# Substitutions in an antibody Fv directed at a DUF2007 domain-containing protein

The target, a DUF2007 domain-containing protein from Bacteroidota, has the sequence: MAADELIHIYSGSFLNAQFVANVLDENNIKCMVKDDYQNSIIAGWVSPGSENSVRVFVAKKDVEAAKEVIKNARD

The starting antibody Fv is: VH: QVQLQESGPGLVKPSETLSLTCTVSGFSISGSFLSWIRQPPGKGLEWIGYIDGGGYSDFHSPLKSRVTISVDTSKNQFSLKLSSVTAADTAVYYCAKDDERLRNEFFLTIWLAYWGQGTLVTVSS VL: DIQMTQSPSSLSASVGDRVTITCRASENILDLLAWYQQKQGKAPKLLLYAADKLADGVPSRFSGSGSGTDYTLTISSLQPEDFATYFCQHTFYAPYTFGQGTKLEIK

The target site combines strands (Ile7 to Ser11, Arg55, Phe57), neighbouring loops (including Glu51 and Asn52) and a helical surface. There, hydrophobic Phe19, Val20, Val63 and Ile70 accompany charged Glu64, Lys67, Glu68 and Lys71.

All structures and outcomes below are computed predictions, unverified by measurement. Numbering is sequential along each chain, and each mutant is built from and compared with the best design so far, the incumbent.

## Heavy-chain Y56W

The Y56W mutant is predicted to bind about as well as the starting design, which remains the incumbent. In CDR-H2, tyrosine and tryptophan both lie against target His8, Arg55 and Phe57. The larger ring finds no new partner, suggesting that tyrosine already covers this patch adequately.

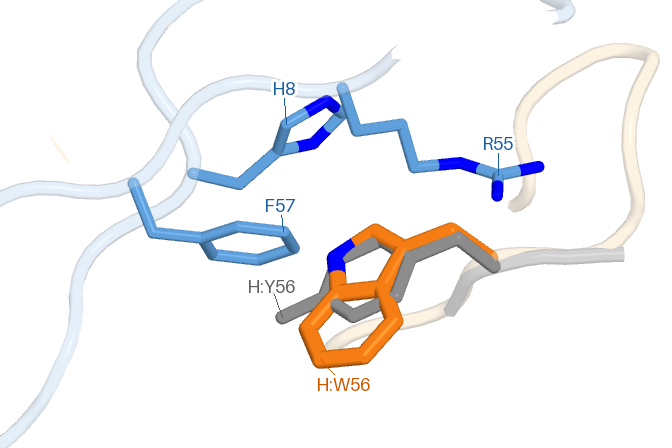
Heavy-chain Y56W, with the old side chain gray, the new one orange, and target His8, Arg55 and Phe57 blue. Only one of the repeated predictions is pictured each time, with dashes for its possible hydrogen bonds; the discussion ignores those that don't recur across predictions.

## Heavy-chain L108F

Our model estimates that L108F leaves binding essentially unchanged, and leucine stays. Either CDR-H3 residue contacts target His8 and Ile9 and forms a backbone-to-backbone hydrogen bond with Ile9, which may explain the tolerance. Elsewhere, heavy-chain Tyr50 loses its packing against target His8, and heavy-chain Asp52 and Gly54 lose hydrogen bonds, without evident net cost.

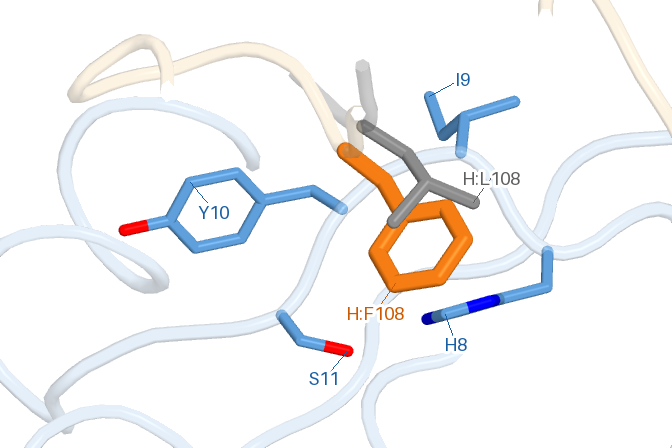
Heavy-chain L108F beside target His8, Ile9, Tyr10 and Ser11.

## Heavy-chain S30F

With S30F, the predicted hold on the target is about the same, so serine is kept. This CDR-H1 serine only grazes target Asn52, and phenylalanine only grazes Glu51. The position appears too peripheral to bury a ring.

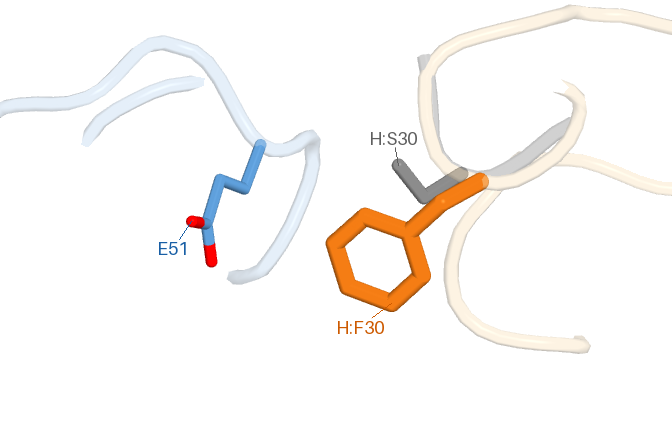
Heavy-chain S30F near target Glu51.

## Heavy-chain D52Y

Relative to the incumbent, D52Y lowers predicted affinity and is discarded. In CDR-H2, Asp52 forms a hydrogen bond with target Ser11 and a salt bridge with Arg55. Tyrosine cannot be placed reliably, so its contacts are unknown, but the lost charge and added bulk are plausible causes.

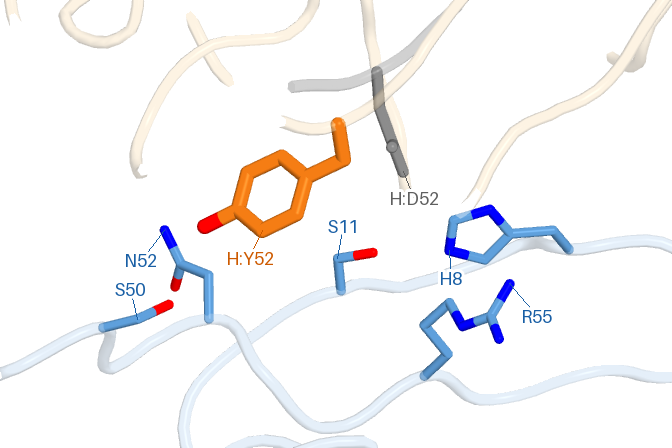
Heavy-chain D52Y among target His8, Ser11, Ser50, Asn52 and Arg55.

## Heavy-chain S28A

The S28A mutant is judged equivalent to the incumbent in computed binding and is not retained. Neither residue at this CDR-H1 position touches the target consistently, so removing the hydroxyl costs no lasting contact.

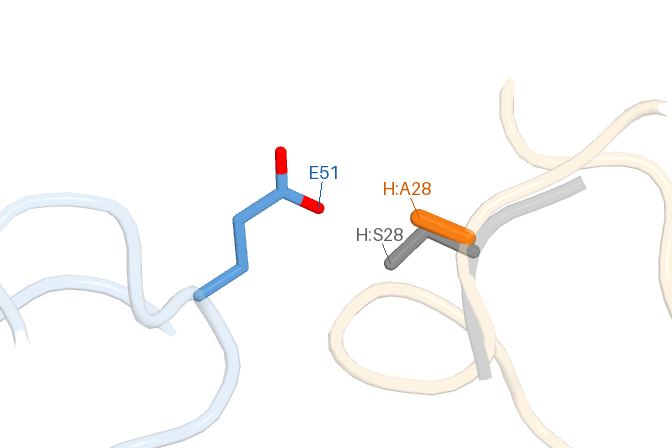
Heavy-chain S28A with target Glu51.

## Heavy-chain F107L

Our model estimates that F107L boosts binding, and this mutant becomes the incumbent. In CDR-H3, phenylalanine rests against target Lys67 and Ile70; leucine keeps both and adds Lys71. A flexible aliphatic side chain may fit better between the isoleucine and the hydrocarbon stems of the lysines. Backbone hydrogen bonds also appear from heavy-chain Glu105 to target Tyr10 and from light-chain Leu30 to target Lys71, while light-chain Tyr93 loses its packing with target Val63.

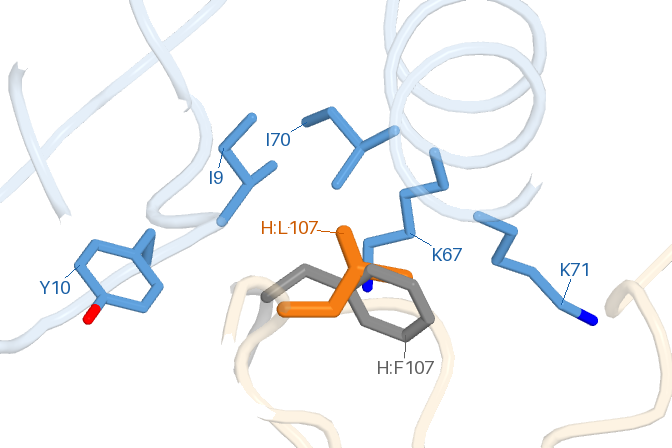
Heavy-chain F107L with target Ile9, Tyr10, Lys67, Ile70 and Lys71.

## Heavy-chain G54D

With G54D, the modelled grip is effectively unchanged, and glycine remains. The CDR-H2 backbone hydrogen bond to target Arg55 gives way to glancing contacts with Ser50, Asn52, Ser53 and Arg55. Despite the nearby arginine, the new carboxylate forms no salt bridge.

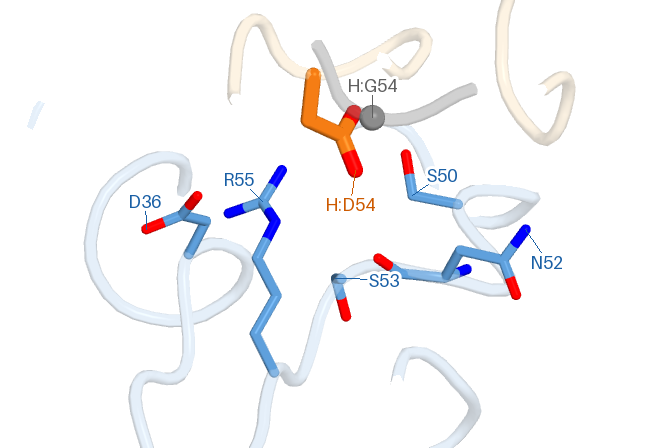
Heavy-chain G54D near target Asp36, Ser50, Asn52, Ser53 and Arg55.

## Light-chain Y93F

Against the incumbent, Y93F reduces expected affinity and is dropped. In CDR-L3, Tyr93 lies against target Ile7 and Lys60. Phenylalanine preserves these contacts and reaches Val63, while heavy-chain Gly31 gains a backbone hydrogen bond to target Asn52. The contacts therefore do not explain the preference for the hydroxyl.

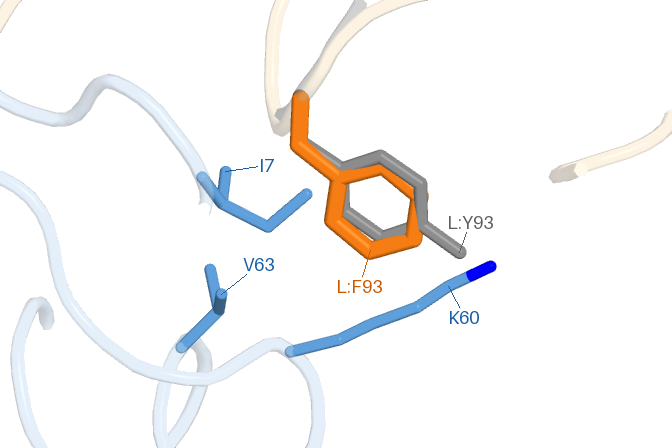
Light-chain Y93F beside target Ile7, Lys60 and Val63.

## Heavy-chain F106T

The F106T mutant is predicted to bind worse than the incumbent and is set aside. In CDR-H3, Phe106 covers target Asn16, Phe19 and Val20. Threonine keeps Phe19 and Val20 but trades Asn16 for Arg74, and heavy-chain Gly31 again bonds to target Asn52. A small polar residue probably buries this largely hydrophobic patch less effectively than a ring.

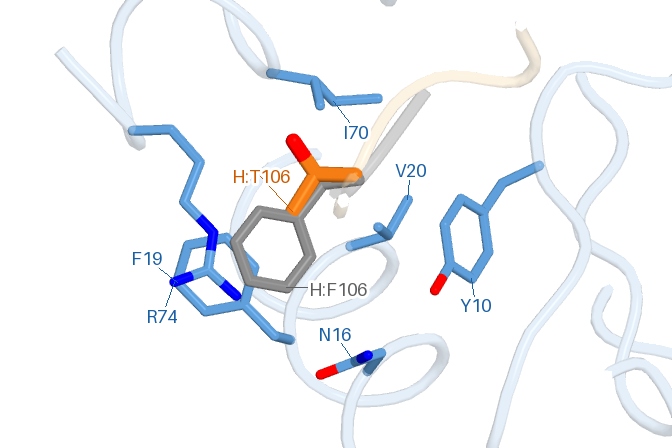
Heavy-chain F106T with target residues including Asn16, Phe19, Val20 and Arg74.

## Light-chain T91I

Our model estimates that T91I strengthens binding, and it joins heavy-chain F107L in the incumbent. Both CDR-L3 residues merely brush target Lys67. The bond from heavy-chain Gly31 to target Asn52 appears, but it also accompanies less favourable mutants, so contacts leave the gain unexplained. Isoleucine might instead improve packing within the antibody.

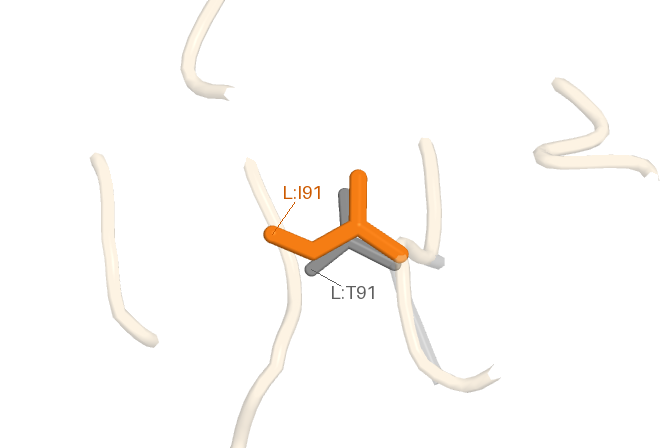
Light-chain T91I, with no target residue close enough to be drawn.

## Heavy-chain L107T

With L107T, the predicted hold loosens greatly, so leucine is kept. Threonine retains only target Ile70, giving up Lys67 and Lys71. Light-chain Leu32 now meets target Lys67, while heavy-chain Gly31 loses its bond to target Asn52. Together with F107L, this suggests a hydrophobic niche that suits leucine better than either a bulky ring or a short polar side chain.

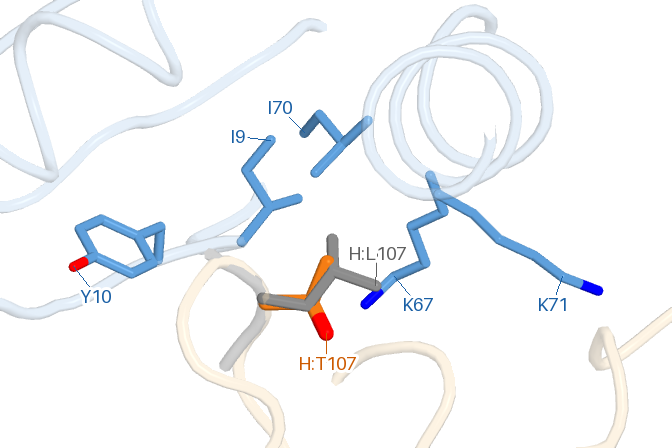
Heavy-chain L107T with target Ile9, Tyr10, Lys67, Ile70 and Lys71.

## Light-chain L32E

With the incumbent as baseline, L32E raises predicted affinity and is carried forward. This CDR-L1 leucine scarcely reaches target Lys67, whereas glutamate lies against it and forms salt bridges with both Lys67 and Lys71. Light-chain Leu30 also gains contact with target Glu64. Charge complementarity is the likely benefit: the lysines sit one helical turn apart, where a single carboxylate can engage both.

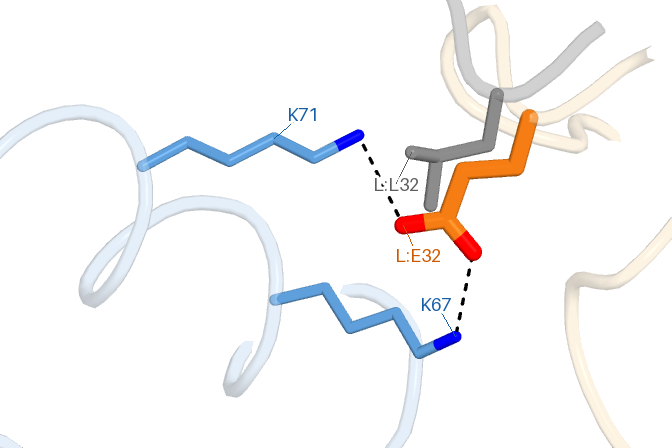
Light-chain L32E beside target Lys67 and Lys71.

## Light-chain L30F

The L30F mutant is judged worse than the incumbent in modelled binding and is rejected. In CDR-L1, Leu30 spans target Glu64, Lys67 and Glu68, and its backbone hydrogen-bonds to Lys71. Phenylalanine keeps only Glu64. Light-chain Asn28 also loses its contacts with target Glu64, and light-chain Glu32 its packing with target Lys67. The ring seems to unsettle the loop, and a new backbone hydrogen bond from heavy-chain Ser30 to target Asn52 does not compensate.

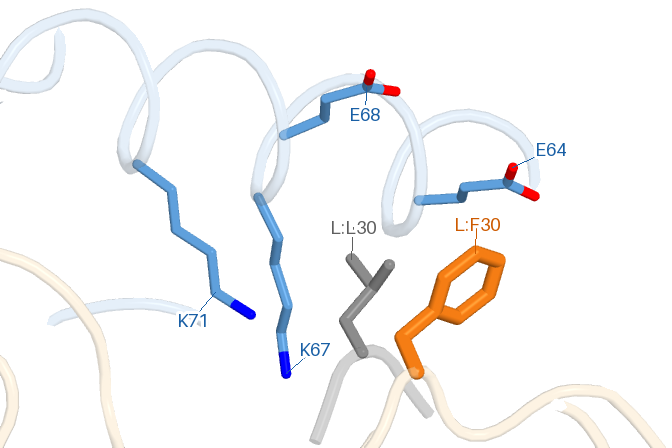
Light-chain L30F with target Glu64, Lys67, Glu68 and Lys71.

## Heavy-chain G54D in a new background

Our model again estimates no appreciable change in binding from G54D, and the incumbent stands. Gly54 now only skirts target Asp36 and Arg55. Aspartate hydrogen-bonds to the backbone of target Ser53, but heavy-chain Asp52 loses its bond to target Ser11, so the changes may cancel.

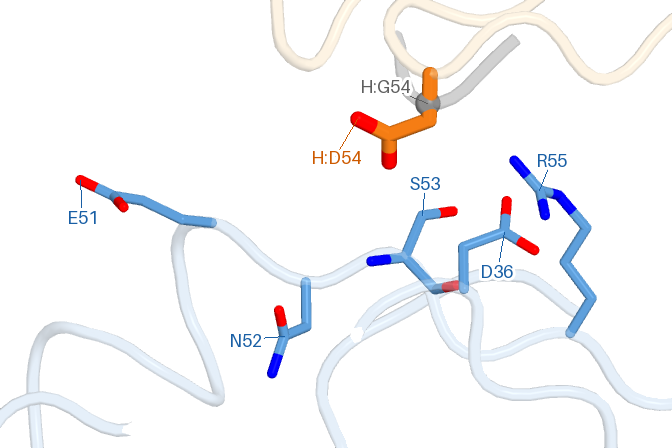
Heavy-chain G54D near target Asp36, Glu51, Asn52, Ser53 and Arg55.

## Heavy-chain E100L

With E100L, the computed hold stays about level, and glutamate is retained. In CDR-H3, Glu100 has no persistent target partner, and leucine makes only marginal contact with target Glu51, probably burying too little surface to matter.

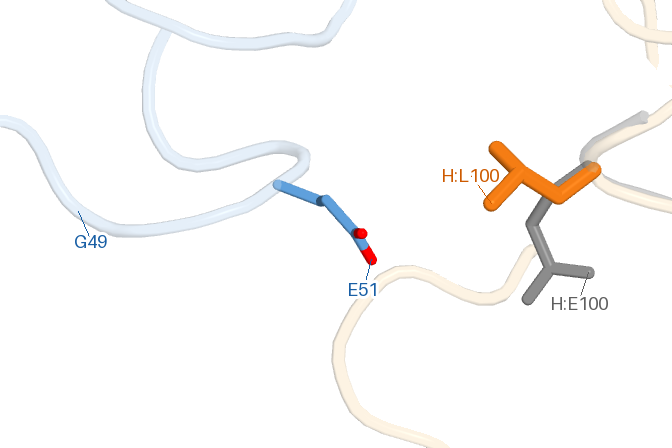
Heavy-chain E100L near target Gly49 and Glu51.

## Heavy-chain Y50F

Y50F keeps predicted affinity near that of the incumbent and is not adopted. In CDR-H2, Tyr50 both rests against and hydrogen-bonds to target His8. Phenylalanine preserves only the packing, while heavy-chain Asp52 gains packing with target Ser11. The hydroxyl appears dispensable here.

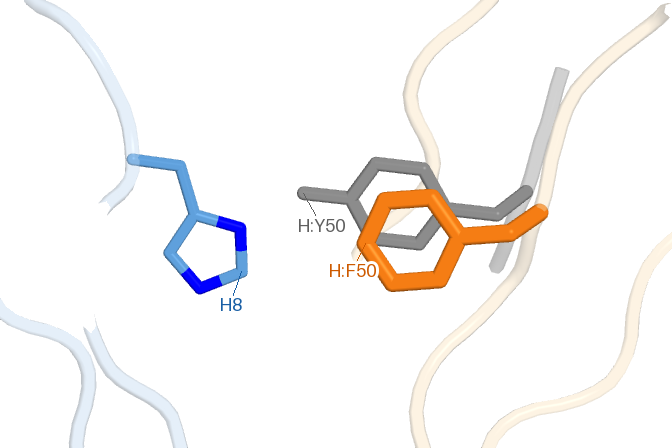
Heavy-chain Y50F beside target His8.

## Heavy-chain F107L + light-chain T91I + light-chain L32E

The best design combines these three substitutions. It is predicted to bind far better than the starting Fv, with a confidently modelled interface.

Its sequence is: VH: QVQLQESGPGLVKPSETLSLTCTVSGFSISGSFLSWIRQPPGKGLEWIGYIDGGGYSDFHSPLKSRVTISVDTSKNQFSLKLSSVTAADTAVYYCAKDDERLRNEFLLTIWLAYWGQGTLVTVSS VL: DIQMTQSPSSLSASVGDRVTITCRASENILDELAWYQQKQGKAPKLLLYAADKLADGVPSRFSGSGSGTDYTLTISSLQPEDFATYFCQHIFYAPYTFGQGTKLEIK

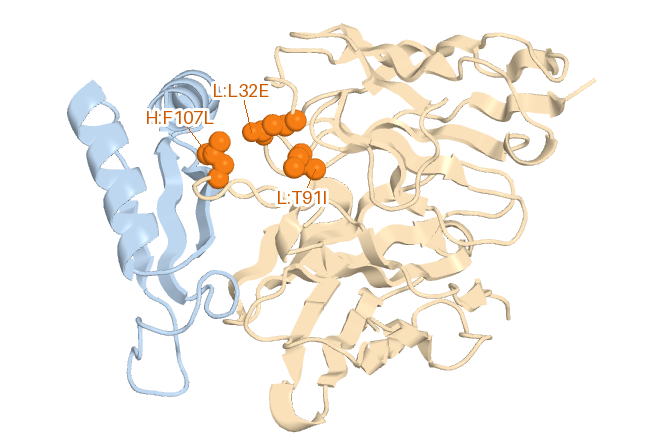
The final complex, with the target pale blue, the binder pale orange and the substituted side chains as orange spheres.

Along the target helix bearing Lys67, Ile70 and Lys71, the predictions favour aliphatic packing paired with negative charge: heavy-chain Leu107 and light-chain Leu30 against its surface, and light-chain Glu32 bridging the lysines. They also prefer light-chain Ile91 and Tyr93, for reasons the contacts leave open. On the patch around target Phe19, they favour the large hydrophobic ring of heavy-chain Phe106.

Across the strands, the modelled interface rests on acidic heavy-chain Asp52 opposite target Arg55, aromatic residues at heavy-chain positions 50 and 56, and backbone pairing between heavy-chain position 108, as leucine or phenylalanine, and target Ile9. The substitutions tried at heavy-chain positions 28, 30, 54 and 100 offer no predicted gain. The predictions argue against threonine at heavy-chain positions 106 and 107, and against aromatic bulk in place of heavy-chain Asp52, heavy-chain Leu107 or light-chain Leu30.